Mutating a Nanobody Against a Zinc-Ribbon Protein

A tyrosine projects from a helix of the target, a transposase zinc-ribbon domain-containing protein from Reyranella soli, in a site that mixes hydrophobic side chains with loops and charged residues. Every structure and outcome here was computed, and none was checked by experiment.

Target: MEQELNRRTREALAMFADEVSAHRYLERVLWPDGVRCPRCRSGSRVRKLNGASTRAGTYKCYGCRKMFSLLHGTVMSSSHVPAHKWLQAIYLTDGGTRPMRPYHLHRILDVSFKTASSMMRRICEE

Starting nanobody: EVQLQASGGGLVQPGGSLRLSCAASGITFGIAATSWYRQAPGKQREVVATIIALIGIRYQDSVEGRFTISRDMAKNTVYLQMNSLKPEDTAVYFCNAKSLLDIDVEYWGQGTQVTVSS

In silico complex, binder last:
């Protein structure tokens, strides 16, 4: 039980180690045919922004001349918690033989107990 | 060892409805990103809808509002409810699952034919 949780924790922290890794995963699974602007639906006039001052997962549509985020329309879109921690929480909550508890999650992810509880509630709502 | 079985296709009139099912063995949909793809004759395969366990749902523009992707965790099954079907929806539909542990690993089911005849 504890050894399985430790193994899964190491896996989650390694797989989703930083925000860039998390966004690459999400780009591949959310837009397998390529990114499209959520406003004008164009795929051909969209560019990924890779500048040092640009958050990962930020795109610009040159048809609408507006920026948009990979996270739009996801559980993460209005959260202060980074995407990689959300993915770690989902992996840890949805696996193993015992339900994840907010007490363990907040310590693993280094977020407040209130934040971990809120995340778990949103993950379980479906 | 992983197997995906897509079913529920058939012949339907325009405006009709069908519900496709993708049942899995050897993988649990709870953590895998699952997608429905379709391929019309002479066309490239295209993604129709994607559900990522508890993260979110995305639809192709042409089906948004008409199709609904959902999961039944107890049956380890993903569904595609297709309403207001159009002749343009005629295609072979495939389900696909991607591993969270290895993004380069993905699994495909056999296709199921959907035909919308005018």
């Amino acid at each position: 039980m504890e050894q399985e949780l430790n193994r899964r924790t190491r896996e989650a922290l390694a797989m989703f180690a930083d925000e860039v890794s998390a966004h690459r995963y999400l780009e591949r699974v959310l837009w397998p045919d390529g990114v499209r602007c959520p406003r004008c639906r164009s795929g051909s006039r969209v560019r990924k922004l890779n500048g040092a001052s640009t958050r990962a997962g930020t795109y610009k549509c040159y048809g609408c001349r507006k920026m948009f985020s990979l996270l739009h329309g996801t559980v993460m879109s209005s959260s202060h918690v980074p995407a990689h921690k959300w993915l770690q929480a989902i992996y840890l909550t949805d696996g193993g033989t015992r339900p994840m508890r907010p007490y363990h999650l907040h310590r693993i992810l280094d977020v407040s107990f209130k934040t971990a509880s809120s995340m778990m509630r949103r993950i379980c709502e479906e | 060892e992983v197997q995906l079985q897509a079913s529920g296709g058939g012949l339907v009139q325009p405006g009709g409805s069908l519900r496709l099912s993708c049942a899995a063995s050897g993988i649990t949909f709870g953590i895998a990103a699952t997608s429905w793809y379709r391929q019309a004759p002479g066309k490239q395969r295209e993604v129709v809808a994607t559900i990522i366990a508890l993260i979110g749902i995305r639809y192709q523009d042409s089906v948004e509002g008409r199709f609904t992707i959902s999961r039944d965790m107890a049956k380890n099954t993903v569904y595609l409810q297709m309403n207001s079907l159009k002749p343009e929806d005629t295609a072979v539909y495939f389900c696909n699952a991607k591993s969270l542990l290895d993004i380069d690993v993905e699994y495909w089911g056999q296709g199921t034919q959907v035909t919308v005849s005018s």

Numbering runs sequentially along each chain rather than by an antibody scheme. All mutations were in the binder, and each design was made from and compared with the working design, the best so far.

Design 1. Gly30→Ala, Ala33→Phe and Ile52→Met altered residues that respectively grazed target Asp94, rested on target Val29, and packed against both Val29 and Leu30. The modelled interaction weakened, and no reliable pose emerged. Phenylalanine may have been too large for alanine's place, but the mutations were not tested separately.

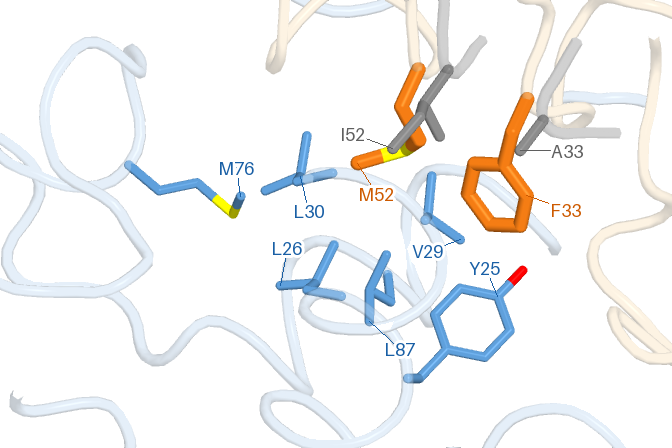
Ile52→Met and Ala33→Phe near target Tyr25, Val29 and Leu30, with old side chains gray, new ones orange and target residues blue. In every panel, a dashed line is a polar contact in that particular model; only those that persist from model to model count as bonds in the text.

Design 2. Thr50→Ser, Leu101→Glu and Asp104→Phe came next. The threonine had brushed target Val29, the leucine had packed on target Met15 and Tyr91, and the aspartate had formed a salt bridge with target Arg28. The result was a weaker modelled interaction without a dependable pose. Putting charge on a hydrophobic contact and removing a charge pair could each have contributed.

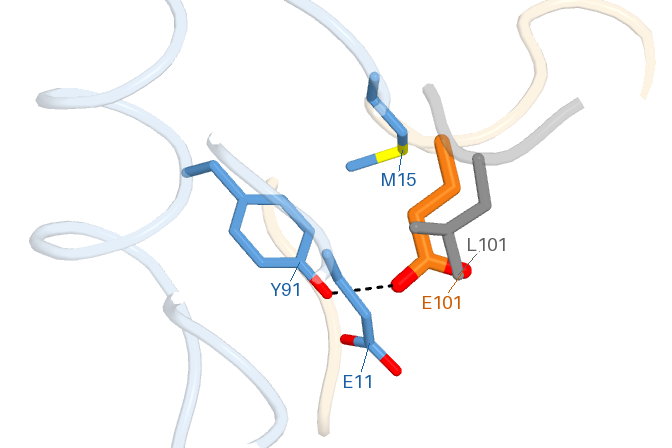
Leu101→Glu beside target Glu11, Met15 and Tyr91.

Design 3. Gly30→Ser changed the glycine near target Asp94, while Ile103→Val shortened a residue that packed on target Tyr25 and Arg28 and hydrogen-bonded to the latter through its backbone. The modelled interaction held level, so neither was kept. Ser30 bonded to Asp94, and Val103 retained the packing but lost the backbone bond, perhaps an even trade.

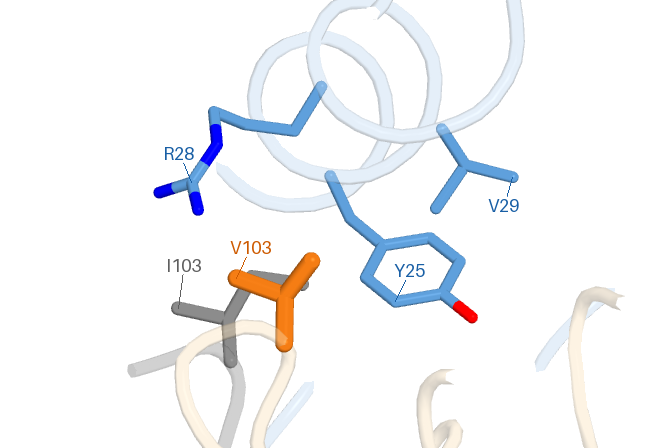
Ile103→Val with target Tyr25, Arg28 and Val29.

Design 4. Ala53→Ser, at the fringe of target Ile90 and Asp94, accompanied Leu100→Ile and Ile103→Leu, both at residues lying against target Tyr25. Modelled strength was essentially unchanged, and the starting design stayed. Ile100 packed on target Tyr91 and made a backbone bond to Tyr25, while Leu103 reached target Val29. Packing lost elsewhere, including on target Met15 and Pro32, may have offset these gains.

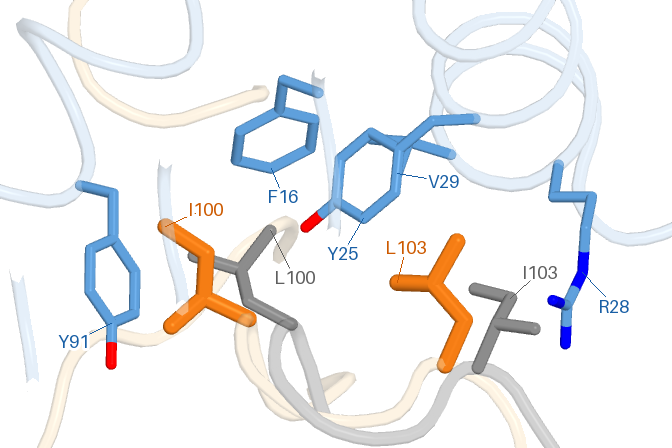
Ile103→Leu and Leu100→Ile among target Tyr25, Arg28, Val29 and Tyr91.

Design 5. Thr50→Trp and Arg58→Trp joined Ile103→Leu. Thr50 had only skimmed target Val29 and Ile103 had lain on target Tyr25 and Arg28, whereas Arg58 had packed on target Leu30 and bonded to backbone at target Leu70 and His72. The modelled interaction became weaker, with no trustworthy pose. Since Leu103 had been tolerated before, the bulky tryptophans were the likelier cause.

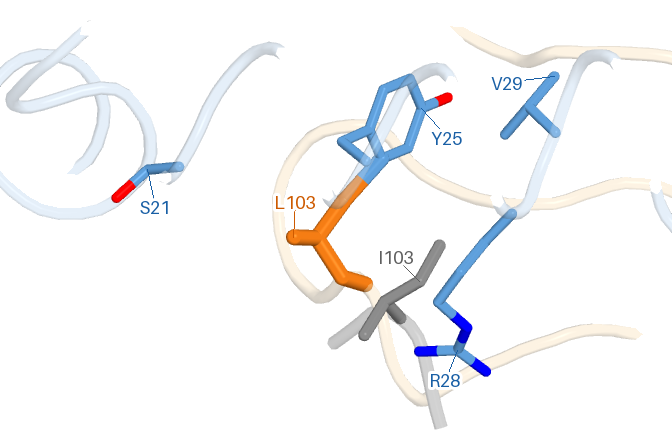
Ile103→Leu near target Tyr25, Arg28 and Val29.

Design 6. Ile52→Leu, Leu54→Arg and Arg58→Lys all fell in CDR2. Ile52 had covered target Val29 and Leu30, Leu54 had touched target Ile123 and Glu126, and Arg58 had held the target loop at Leu70 and His72. The modelled interaction grew far stronger, and this became the working design. Leu52 kept the old packing, Arg54 bonded to the target backbone from Ile123 to Glu125, and Lys58 added a backbone partner, target Ser69. Positive side chains suit exposed carbonyls, such as those ending a helix, which may explain the gain, although no mutation was isolated.

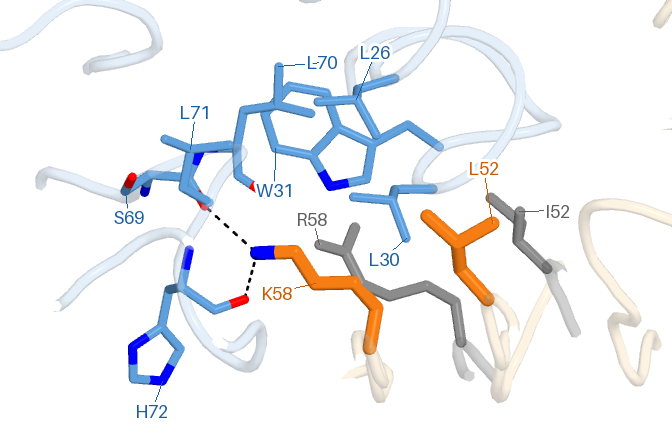
Arg58→Lys and Ile52→Leu with target Leu30, Ser69, Leu70 and His72.

Design 7. Phe29→Ile replaced a ring resting on target Gly95, and Ile103→Pro a side chain spanning target Tyr25, Arg28 and Val29. A stronger modelled interaction followed, and both were carried forward. Ile29 made no lasting contact, but Pro103 packed on target Phe16 and Tyr25 and made a backbone bond to Arg28. Proline fits well against aromatic rings and may also have stiffened CDR3, though the credit could be shared.

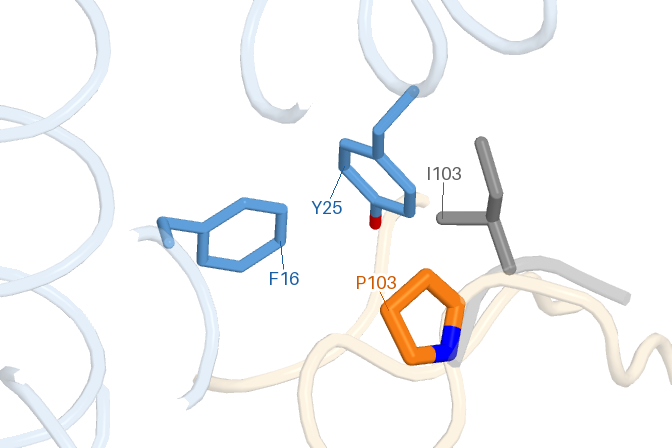
Ile103→Pro beside target Phe16 and Tyr25, with the old binder laid onto the new pose.

Design 8. Ile57→Thr, Leu100→Arg and Glu106→Gln were combined. Ile57 and Glu106 had lightly touched target Gly73 and Arg28, respectively, while Leu100 now nestled among target Phe16, Tyr25, Leu87, Ile90 and Tyr91. The modelled interaction was much weaker. In a shifted pose, Thr57 paired with the Gly73 backbone and Gln106 had no stable contact. Arg100 made a backbone bond to Tyr25 but packed only on Tyr91, suggesting that the hydrophobic pocket disfavored charge.

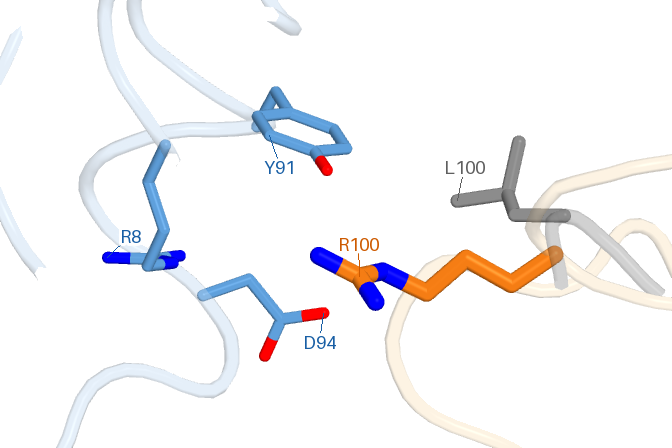
Leu100→Arg near target Arg8, Tyr91 and Asp94, with the old binder laid onto the new pose.

Design 9. Thr28→Asn altered a marginal neighbor of target Asp94, and Ala33→Lys a residue that packed on target Val29 and bonded through its backbone to target Tyr25. Modelled strength fell sharply, leaving no credible pose. Together with design 1, this hinted that position 33 had little room for a large side chain.

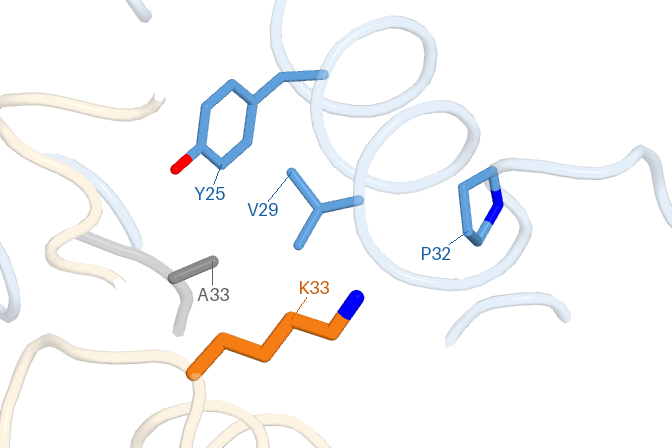
Ala33→Lys with target Tyr25, Val29 and Pro32.

Design 10. Ser35→Val, Ile57→Val and Ser99→Glu changed residues in faint contact with target Val29, Gly73 and Tyr25, respectively. The modelled interaction came out weaker. Val35 packed on target Pro32 and Val57 paired with the Gly73 backbone, while Glu99 found no steady partner. The pose moved, costing binder Ile31 its packing on target Tyr91 and binder Ala33 its bond to Tyr25, which may have outweighed the additions.

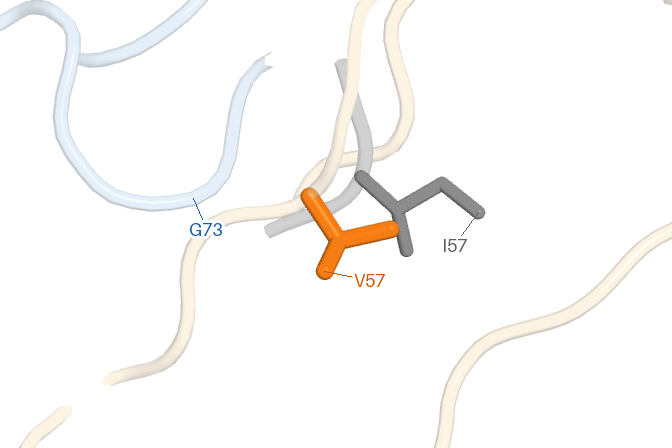
Ile57→Val beside target Gly73.

Design 11. Ile57→Thr and Leu100→Arg were tried without the mutation at 106, again replacing the isoleucine near target Gly73 and the leucine in the pocket. The modelled interaction weakened greatly. The pose shifted, Thr57 merely grazed Gly73, and Arg100 retained only target Tyr91. Gln106 was therefore not needed for a large loss.

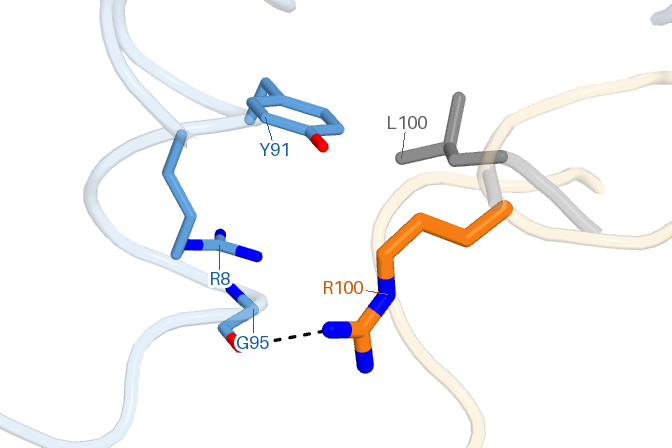
Leu100→Arg near target Arg8, Tyr91 and Gly95, with the old binder laid onto the new pose.

Design 12. Leu100→Arg was paired with Pro103→Leu, replacing two residues that packed on target Phe16 and Tyr25. This gave a far weaker modelled interaction. Leu103 lay on target Tyr25, Arg28 and Val29, but Arg100 made only glancing contacts. As the mutation common to designs 8, 11 and 12, Arg100 was the likeliest culprit, probably because it left the pocket unfilled.

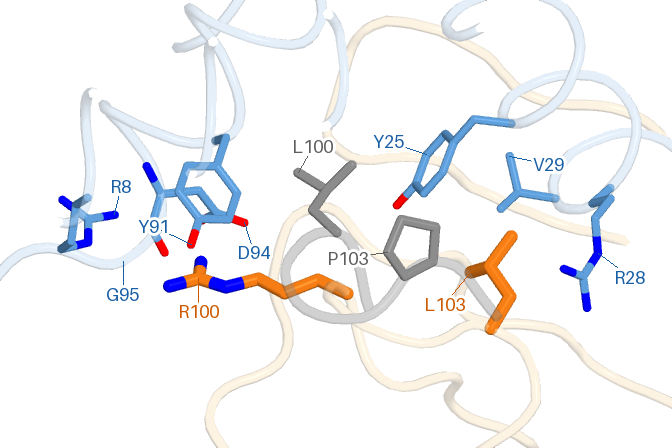
Leu100→Arg and Pro103→Leu among target Tyr25, Arg28, Val29 and Tyr91.

Design 13. Ala53→Gly removed a methyl group from against target Ile90, Lys58→Arg changed a residue on target Leu30 and Trp31, and Ser99→Asp altered one at the edge of target Tyr25. The modelled interaction lost much of its strength. Arg58 kept its packing and bonded to backbone at target Leu70 and His72, and Asp99 remained peripheral. Gly53 lost contact, and binder Leu52 and Ile55 left Ile90 and target Trp86, respectively, so a loosened CDR2 was one plausible explanation.

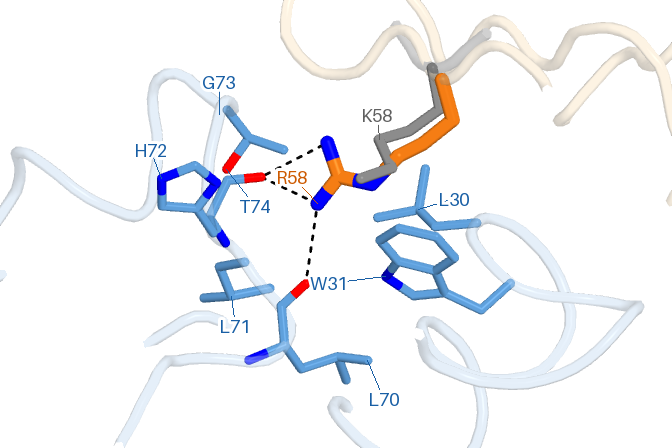
Lys58→Arg with target Leu30, Trp31, Leu70 and His72.

Design 14. Gly56→Asn and Ser99→His replaced residues that just reached target Thr74 and Tyr25, respectively. The modelled interaction turned markedly weaker. Asn56 packed on target Leu30 and Thr74 and His99 stayed marginal, while binder Ala33 and Val47 lost backbone bonds to the target. These contacts did not clearly explain so large a drop, though the CDR2 turn may have needed glycine's flexibility.

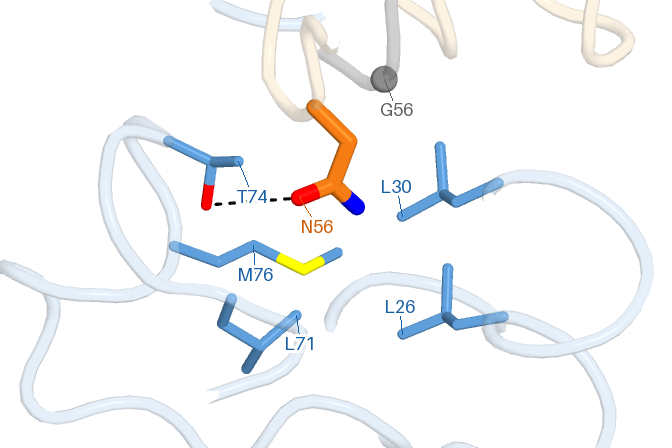
Gly56→Asn near target Leu30, Thr74 and Met76.

Design 15. Ile29→Ser, Ala32→Ile and Ile57→Thr changed a residue without a stable partner and residues skimming target Tyr25 and Gly73, respectively. The modelled interaction strengthened, making this the working design. In a shifted pose, Ile32 packed on target Tyr25, Val29 and Ile90, Thr57 paired with the Gly73 backbone, and Ser29 brushed target Asp94. Fuller coverage of the hydrophobic patch probably helped, although Ile32 was never tested alone. Thr57's presence here further implicated Arg100 in the earlier losses.

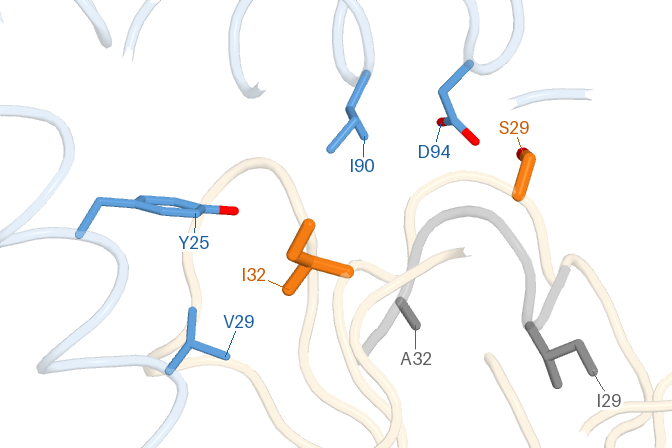
Ala32→Ile and Ile29→Ser with target Tyr25, Val29, Ile90 and Asp94, the old binder laid onto the new pose.

Design 15 was the best overall, with a confidently predicted interface and a modelled interaction far stronger than at the start. It carried Phe29→Ser, Ala32→Ile, Ile52→Leu, Leu54→Arg, Ile57→Thr, Arg58→Lys and Ile103→Pro.

Final nanobody: EVQLQASGGGLVQPGGSLRLSCAASGITSGIIATSWYRQAPGKQREVVATILARIGTKYQDSVEGRFTISRDMAKNTVYLQMNSLKPEDTAVYFCNAKSLLDPDVEYWGQGTQVTVSS

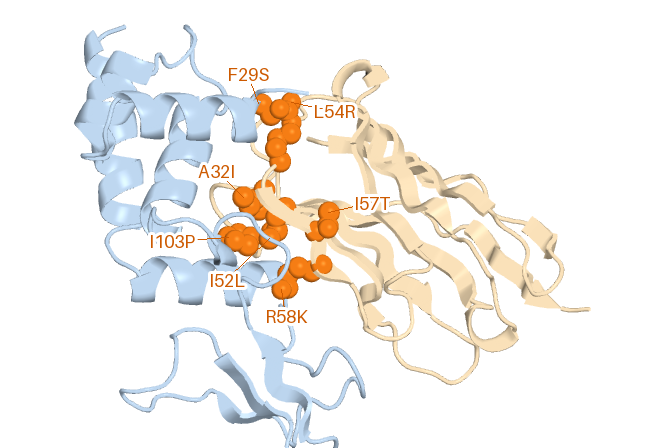
The final complex, with the target pale blue, the binder pale orange and side chains that differ from the start as orange spheres.

The predictions favor nonpolar side chains over target Tyr25, Val29, Leu30, Trp86, Ile90 and Tyr91, supplied by binder Ile32, Leu52, Ala53, Ile55, Leu100, Leu101 and Pro103. Around that core, they favor positive donors reaching target backbone: Arg54 at Ile123, and Lys58 at Ser69, Leu70 and His72. Binder residues 55 and 57 add backbone pairing with target Val75 and Gly73, while acidic binder residues meet the basic rim, Glu46 with Arg41, Asp61 with Arg39 and Lys66, and Asp104 with Arg28. The predictions most clearly disfavor arginine at binder position 100. More tentatively, since the mutations came in groups, they argue against bulk at 33, tryptophan at 50 or 58, glutamate at 101, and replacing Gly56 or Ser99.